The target is a DUF7768 domain-containing protein from Eubacteriales.

Target sequence: MEKAFAYICTAADTAPRLLKRYCRKVYELGYVPICPKLNDGQYLALDNADEKRDFHNIARQKLGRCRMLVVCGKEISNSMSAEIGLAEKRNIICTTLDGLARIKEAGEDNAI

Starting minibinder: MSKKTYKKLRPFSAKSVLMLLVQQGVISKKQAKKLKKLGKKYAKKPGMTFAKLYFFLKEKAKNL

Structure prediction before any mutation:
């Protein structure tokens, strides 16, 4: 009944329009997208060292409430690797957006 | 791992693929346990992706 929370894992410099596109795709796959860059990044001053630290702590807290982490994009930055490592340590399912899309596509072919 | 950089780390593991298969009800926890070693072996193969490993392990589960 309730959809699982899926943490949107992207490079730090990912443009907001691309972040929205990733969130839309994750939503279409049947998950609740959790994207701190589009939420907490709206009200935190990331050029302030204390608020940047708080942003990262909040993002880790939100990741801890997610069932899965979804890697979006074709490259993995150092910050993304840190998030993936934390998710693996916490037994959070680490996935890719392309992988989930392909799995759902095949499942729709065999839904009956 | 002092030479390894994080720029090319694979964003998935056999554990995550098996956890997803169990979460979706496609395989049982017992089947996932039996597939751990095979999954780790195939996750290392060049060109392997999350989806390819998912379908490979799903198919292998049928023969357990």
């Amino acid at each position: 009944m309730e959809k699982a929370f899926a943490y949107i894992c992207t490079a730090a410099d990912t443009a907001p329009r691309l972040l929205k596109r990733y969130c839309r795709k994750v939503y279409e796959l049947g998950y609740v997208p959790i994207c701190p860059k589009l939420n907490d990044g709206q009200y935190l001053a990331l050029d302030n060292a204390d608020e940047k630290r708080d942003f990262h702590n909040i993002a880790r807290q939100k990741l801890g409430r997610c069932r899965m982490l979804v890697v979006c994009g074709k490259e993995i930055s150092n910050s993304m690797s840190a998030e993936i490592g934390l998710a693996e340590k916490r037994n959070i399912i680490c996935t890719t957006l392309d992988g989930l899309a392909r799995i759902k596509e095949a499942g729709e072919d065999n839904a009956i | 791992m002092s030479k390894k950089t994080y720029k090319k780390l694979r964003p998935f593991s056999a554990k995550s693929v098996l956890m997803l298969l169990v979460q979706q009800g496609v395989i049982s926890k017992k089947q996932a346990k039996k597939l751990k070693k095979l999954g780790k072996k195939y996750a290392k193969k060049p060109g392997m992706t999350f989806a390819k490993l998912y379908f490979f392990l799903k198919e292998k589960a049928k023969n357990l």

All structures and outcomes here are computed rather than measured, with binding changes reflecting how a structure prediction model scores each variant's interface.

Problem: What does K3E+L9F, in the binder's opening loop, do?

Solution: The modelled interface improves. Lys3 had no stable partner, but Glu3 rests against target Asp98 and Gly99, hydrogen-bonding to the latter's backbone. Leu9 only grazed target Ile76 and Ser81, whereas the larger Phe9 makes hydrophobic contact with Ile76 and Ile84. Either edit could be responsible, and both carry forward.

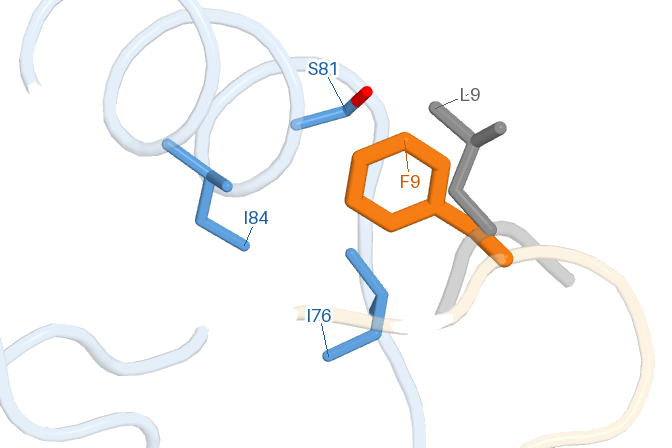
L9F, with the old side chain gray, the new one orange, and target Ile76, Ser81 and Ile84 blue. The close-ups each come from a single predicted structure, whose polar contacts are dashed; the description keeps to bonds found in a majority of the models.

Problem: How does Y54M, in binder helix 3, fare?

Solution: Computed binding goes down sharply. Tyr54 lay against target Ile103, and the methionine candidate cannot be placed reliably. A flexible chain may be a poor substitute for the broad ring.

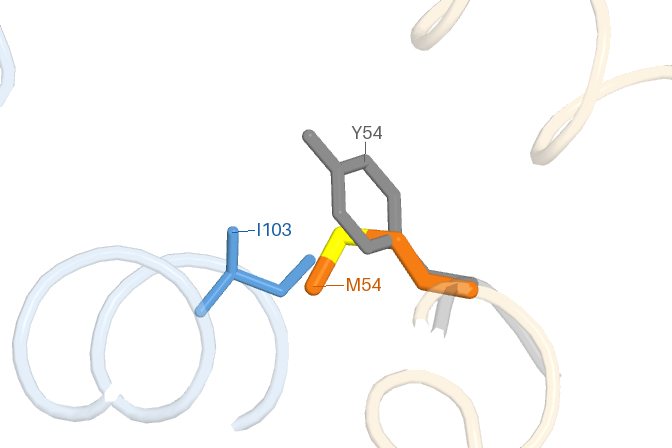
Y54M overlaid on the earlier pose, beside target Ile103.

Problem: What happens with S16D+Q23F in binder helix 1?

Solution: Predicted binding is greatly reduced. Ser16 sat against target Ile93 and Cys94, hydrogen-bonding to the Cys94 backbone. In a different pose, Asp16 hydrogen-bonds to target Thr95 and forms a salt bridge with Arg102, while position 23 leaves target Ile93 and just brushes Lys74. New polar contacts apparently cannot replace the original fit.

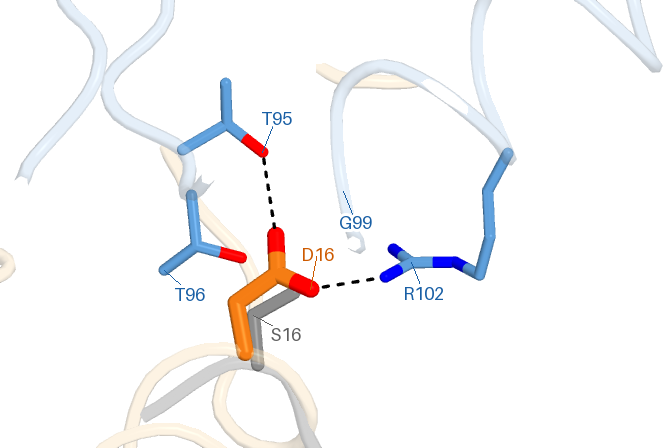
S16D near target Thr95 and Arg102, with the old binder overlaid on the new pose.

Problem: How does F9M+S16T compare with the best design so far?

Solution: It is a much poorer predicted binder and docks differently. Binder position 9 trades target Ile76 and Ile84 for Ile93 and Ile103, and Thr16 meets target Thr95 without serine's backbone bond. The lost ring or threonine's extra methyl could each be responsible.

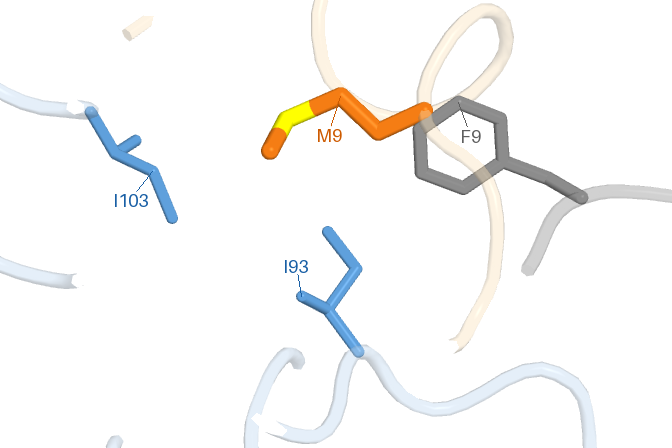
F9M near target Ile93 and Ile103, with the old binder overlaid on the new pose.

Problem: What about Y6R+F9Y in the binder's opening loop?

Solution: The modelled interface deteriorates markedly, and the pose shifts. Arg6 loses tyrosine's contact with target Ile76, and Tyr9 keeps target Ile84 but also lets go of Ile76. Both edits add polarity, which may suit these isoleucines poorly.

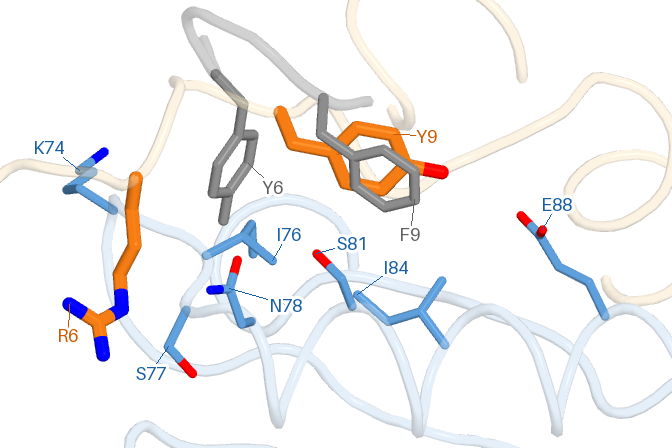
Y6R+F9Y near target Ile76, Ser81 and Ile84.

Problem: What comes of adding a hydroxyl to binder helix 3 with F50Y?

Solution: The candidate is far inferior by the score. Tyr50 keeps phenylalanine's contacts with target Thr95, Gly99 and Ile103, and adds a hydrogen bond to the Cys94 backbone. Binder Tyr6 gains target Glu75, but binder Ser16 and Ala51 lose target Ile93 and Gly99, respectively. Accommodating the hydroxyl may disturb neighboring packing.

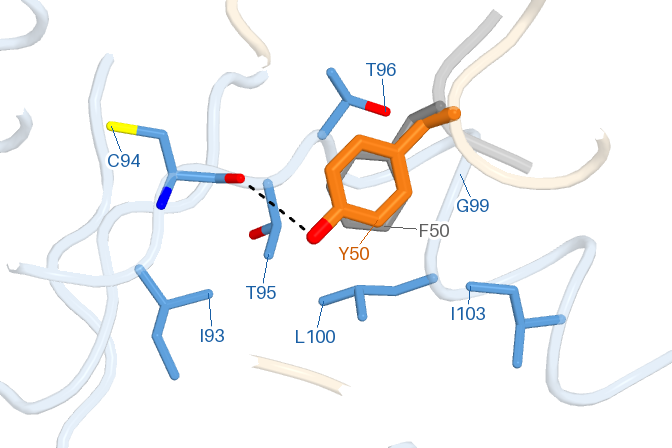
F50Y among target Cys94, Thr95, Gly99 and Ile103.

Problem: How does A51Q+Y54I, in the same helix, perform?

Solution: Computed binding drops steeply, leaving no dependable pose. Binder Ala51 sat against target Gly99 and Arg102, where glutamine may be too bulky, and isoleucine may not cover target Ile103 as Tyr54 did.

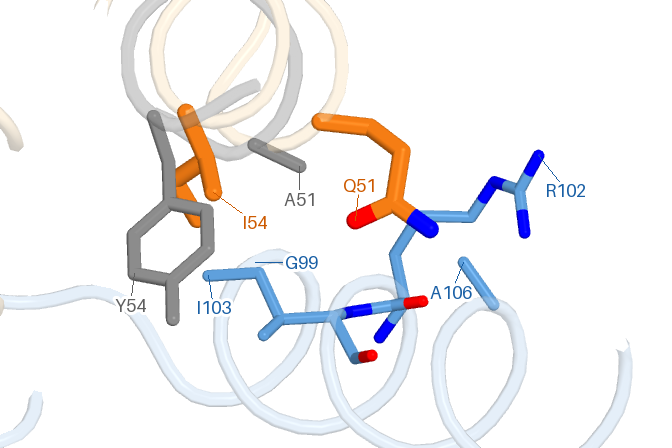
A51Q+Y54I overlaid on the earlier pose, near target Gly99, Arg102 and Ile103.

Problem: What does E3M+Q24H, spanning the binder's loop and helix 1, change?

Solution: Predicted binding is reduced. Met3 loses glutamate's contacts with target Asp98 and Gly99, including the hydrogen bond. His24 skims target Tyr31, as glutamine did, and also Ile103. The lost bond is a plausible cause, though the edits are not separated.

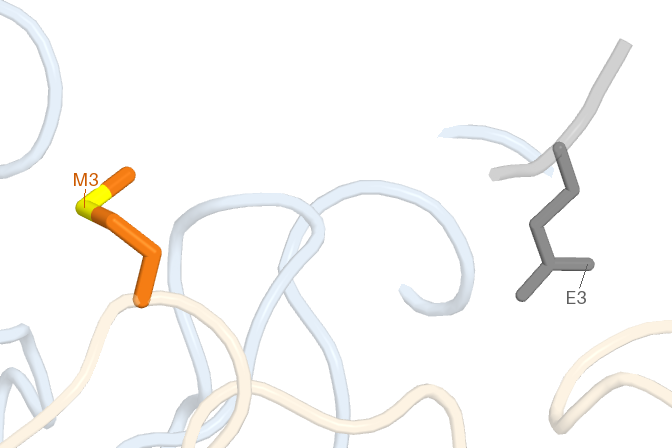
E3M, with the old binder overlaid on the new pose and no target residue close enough to draw.

Problem: How do two isoleucines, Y54I+F55I, fare in binder helix 3?

Solution: This is a far poorer predicted binder, and its placement is uncertain. Both original rings touched target Ile103, and Phe55 also reached Ala106. Hydrophobicity alone seems insufficient here.

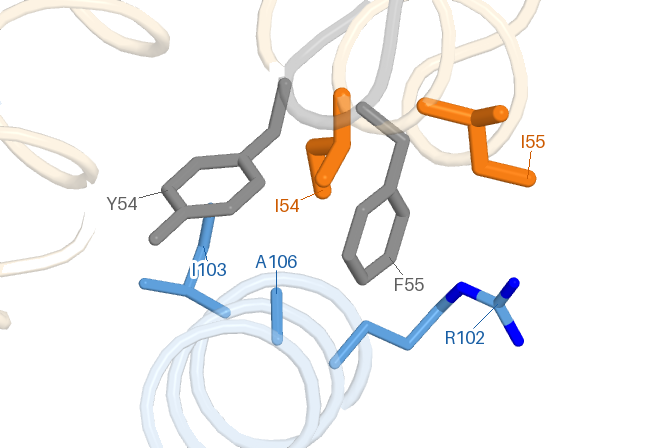
Y54I+F55I near target Arg102, Ile103 and Ala106.

Problem: What follows from changing the binder loop's charges with K4E+Y6K?

Solution: The modelled interface deteriorates. Glu4 loses lysine's contact with target Lys74, and position 6 exchanges packing against target Ile76 for a salt bridge with Glu75. That charge pair may not repay the lost packing.

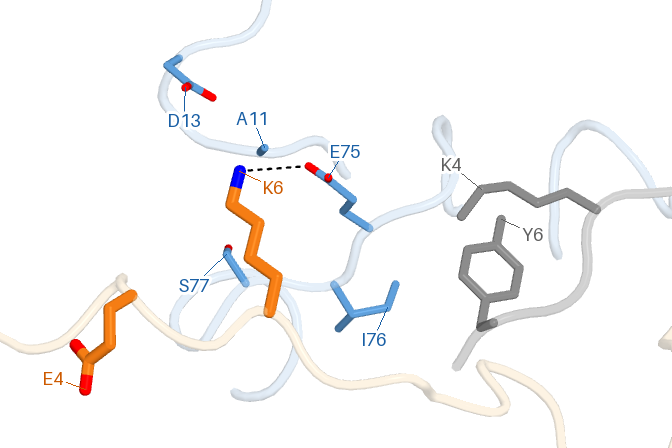
K4E+Y6K near target Glu75 and Ile76, with the old binder overlaid on the new pose.

Problem: What does L20F do in binder helix 1?

Solution: Computed binding goes up. Leu20 only brushed target Tyr31, Ile93, Leu100 and Ile103, while Phe20 settles against Ile93 and Leu100. The larger ring probably fills hydrophobic space that leucine left open. The edit joins K3E+L9F in the best design so far.

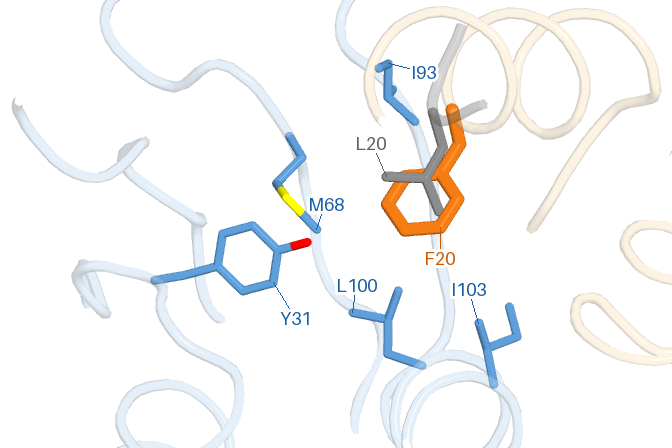
L20F among target Tyr31, Ile93, Leu100 and Ile103.

Problem: How does P11L+K15Y, around the start of binder helix 1, compare?

Solution: It is far inferior by the score, and the pose shifts. Pro11 nestled against target Val71, Ile76 and Thr96, while Leu11 meets Ile76 and Ile84. Tyr15 touches target Asn91 without lysine's hydrogen bond, and binder Met19 loses Asn91 altogether. Either edit could have unseated this stretch.

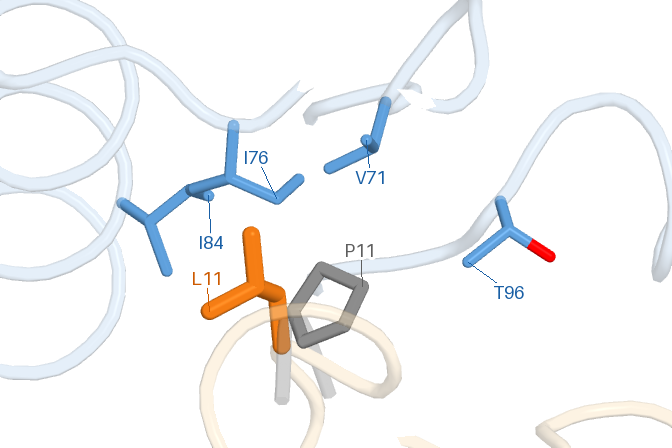
P11L near target Val71, Ile76, Ile84 and Thr96.

Problem: What about Q24I in binder helix 1?

Solution: Predicted binding is reduced. Gln24 hardly reached target Tyr31, whereas Ile24 contacts target Ile112, and binder Gln23 gains a hydrogen bond to target Arg67. These gains do not explain the decline.

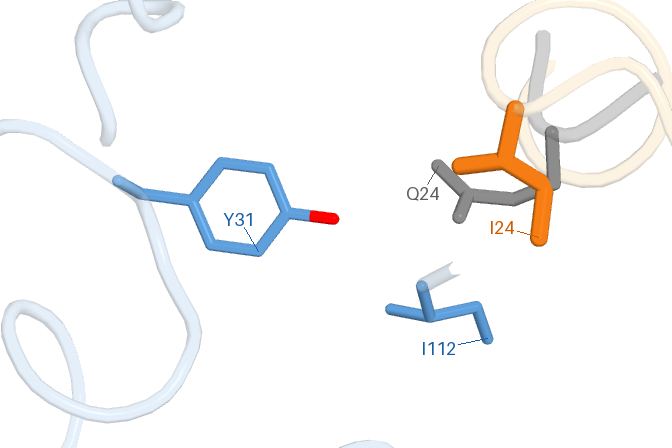
Q24I with target Tyr31 and Ile112.

Problem: What happens with P11N in the binder's loop?

Solution: Computed binding goes down. Asn11 touches the same target residues as proline, Val71, Ile76 and Thr96, so contacts alone give no explanation. Proline's rigid, nonpolar ring may better suit this largely hydrophobic patch.

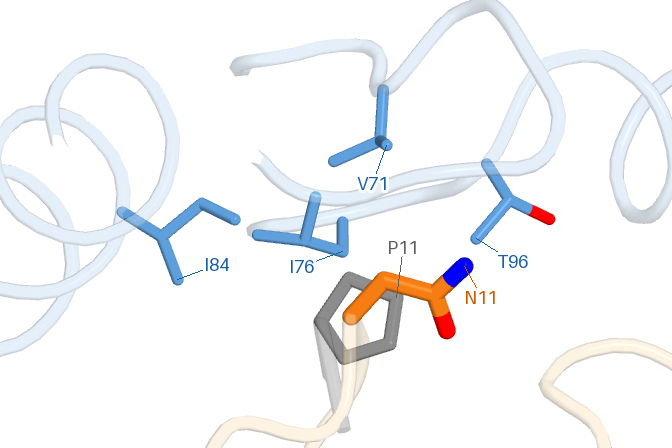
P11N near target Val71, Ile76 and Thr96.

Problem: How does F9M+A51L, pairing the binder's loop with helix 3, fare?

Solution: The modelled interface deteriorates severely, and the binder docks differently. Phe9, which touches target Ser81 in the best design so far, becomes a methionine on target Ile103. Position 51 leaves target Gly99 and Arg102 for Ile76, Ser81 and Ile84, with a backbone hydrogen bond to Glu88. Leucine may not fit alanine's niche, though losing the ring could also matter.

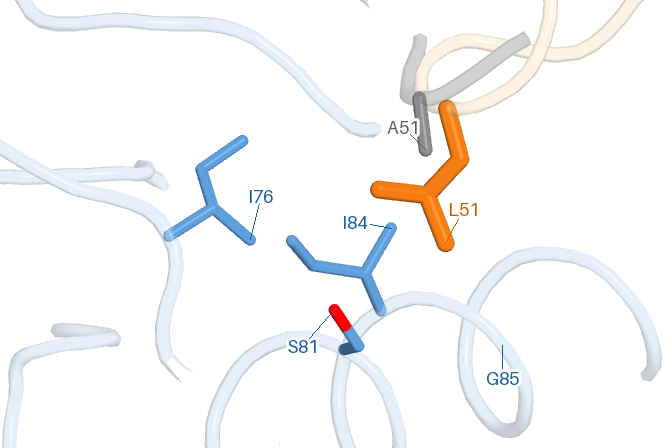
A51L near target Ile76, Ser81 and Ile84, with the old binder overlaid on the new pose.

Problem: What does Y54R do in binder helix 3?

Solution: Predicted binding is greatly reduced, and no reliable pose emerges. Charged arginine replaces the ring that covered target Ile103. Together with the methionine and isoleucine candidates, this suggests a preference for tyrosine's aromatic shape.

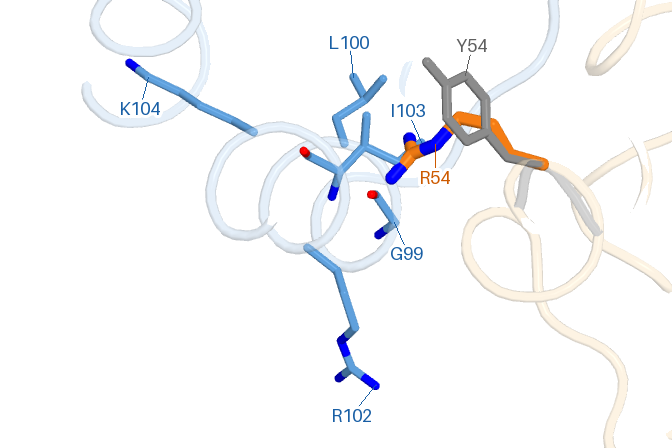
Y54R overlaid on the earlier pose, near target Arg102 and Ile103.

Problem: How does Q23I, in binder helix 1, compare?

Solution: Predicted binding is essentially unchanged. Ile23 keeps target Ile93 but loses Arg67, and binder Pro11 loses target Thr96. Binder Tyr6 and Lys15 gain hydrogen bonds to target Asn78 and the Glu88 backbone, respectively. Gains and losses may cancel, and the edit is not kept.

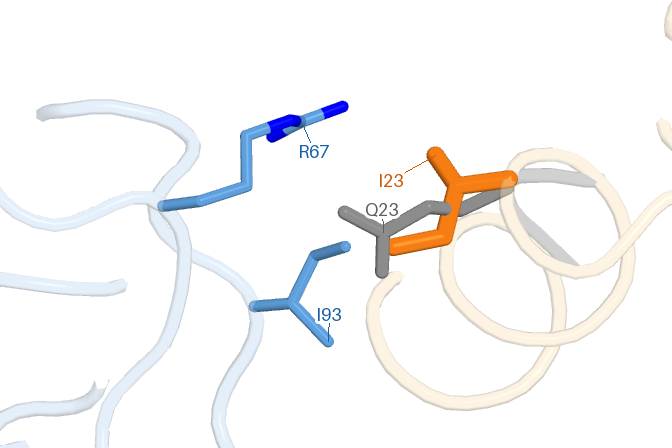
Q23I beside target Arg67 and Ile93.

The best design overall carries K3E+L9F+L20F and is a far better predicted binder than the start: MSEKTYKKFRPFSAKSVLMFLVQQGVISKKQAKKLKKLGKKYAKKPGMTFAKLYFFLKEKAKNL

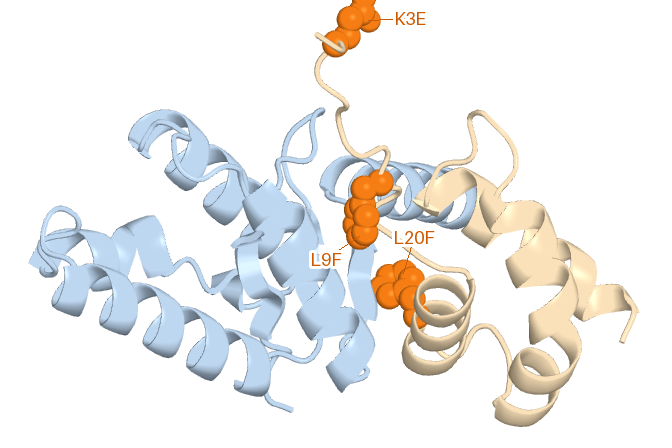
The final complex, with the target pale blue, the binder pale orange and side chains that differ from the start as orange spheres.

In this confidently modelled complex, the predictions favor aromatic binder side chains on the target's hydrophobic surface: Phe20 against Ile93 and Leu100, and Phe50, Tyr54 and Phe55 around Ile103. They also favor a compact, rigid Pro11 against target Val71, Ile76 and Thr96.

Evidence from paired edits is less direct, but supports a small Ala51 beside target Gly99, a small hydrogen-bonding Ser16 at the target's Cys94 backbone, and Lys15 bonding to target Asn91. Binder Glu3 and Phe9 are favored as a pair, though only Phe9 remains in the final interface, at target Ser81. Binder Ser13 bonds to target Glu88, and Met19 covers target Asn91 and Ile93, but neither is varied. Binder position 23 accepts glutamine or isoleucine.

The predictions disfavor replacing the binder's Tyr54 with a nonaromatic residue, adding a hydroxyl to Phe50, placing isoleucine at 24 and, less certainly, replacing Phe9 or enlarging Ser16 or Ala51. They also argue against trading established packing for a new hydrogen bond or salt bridge.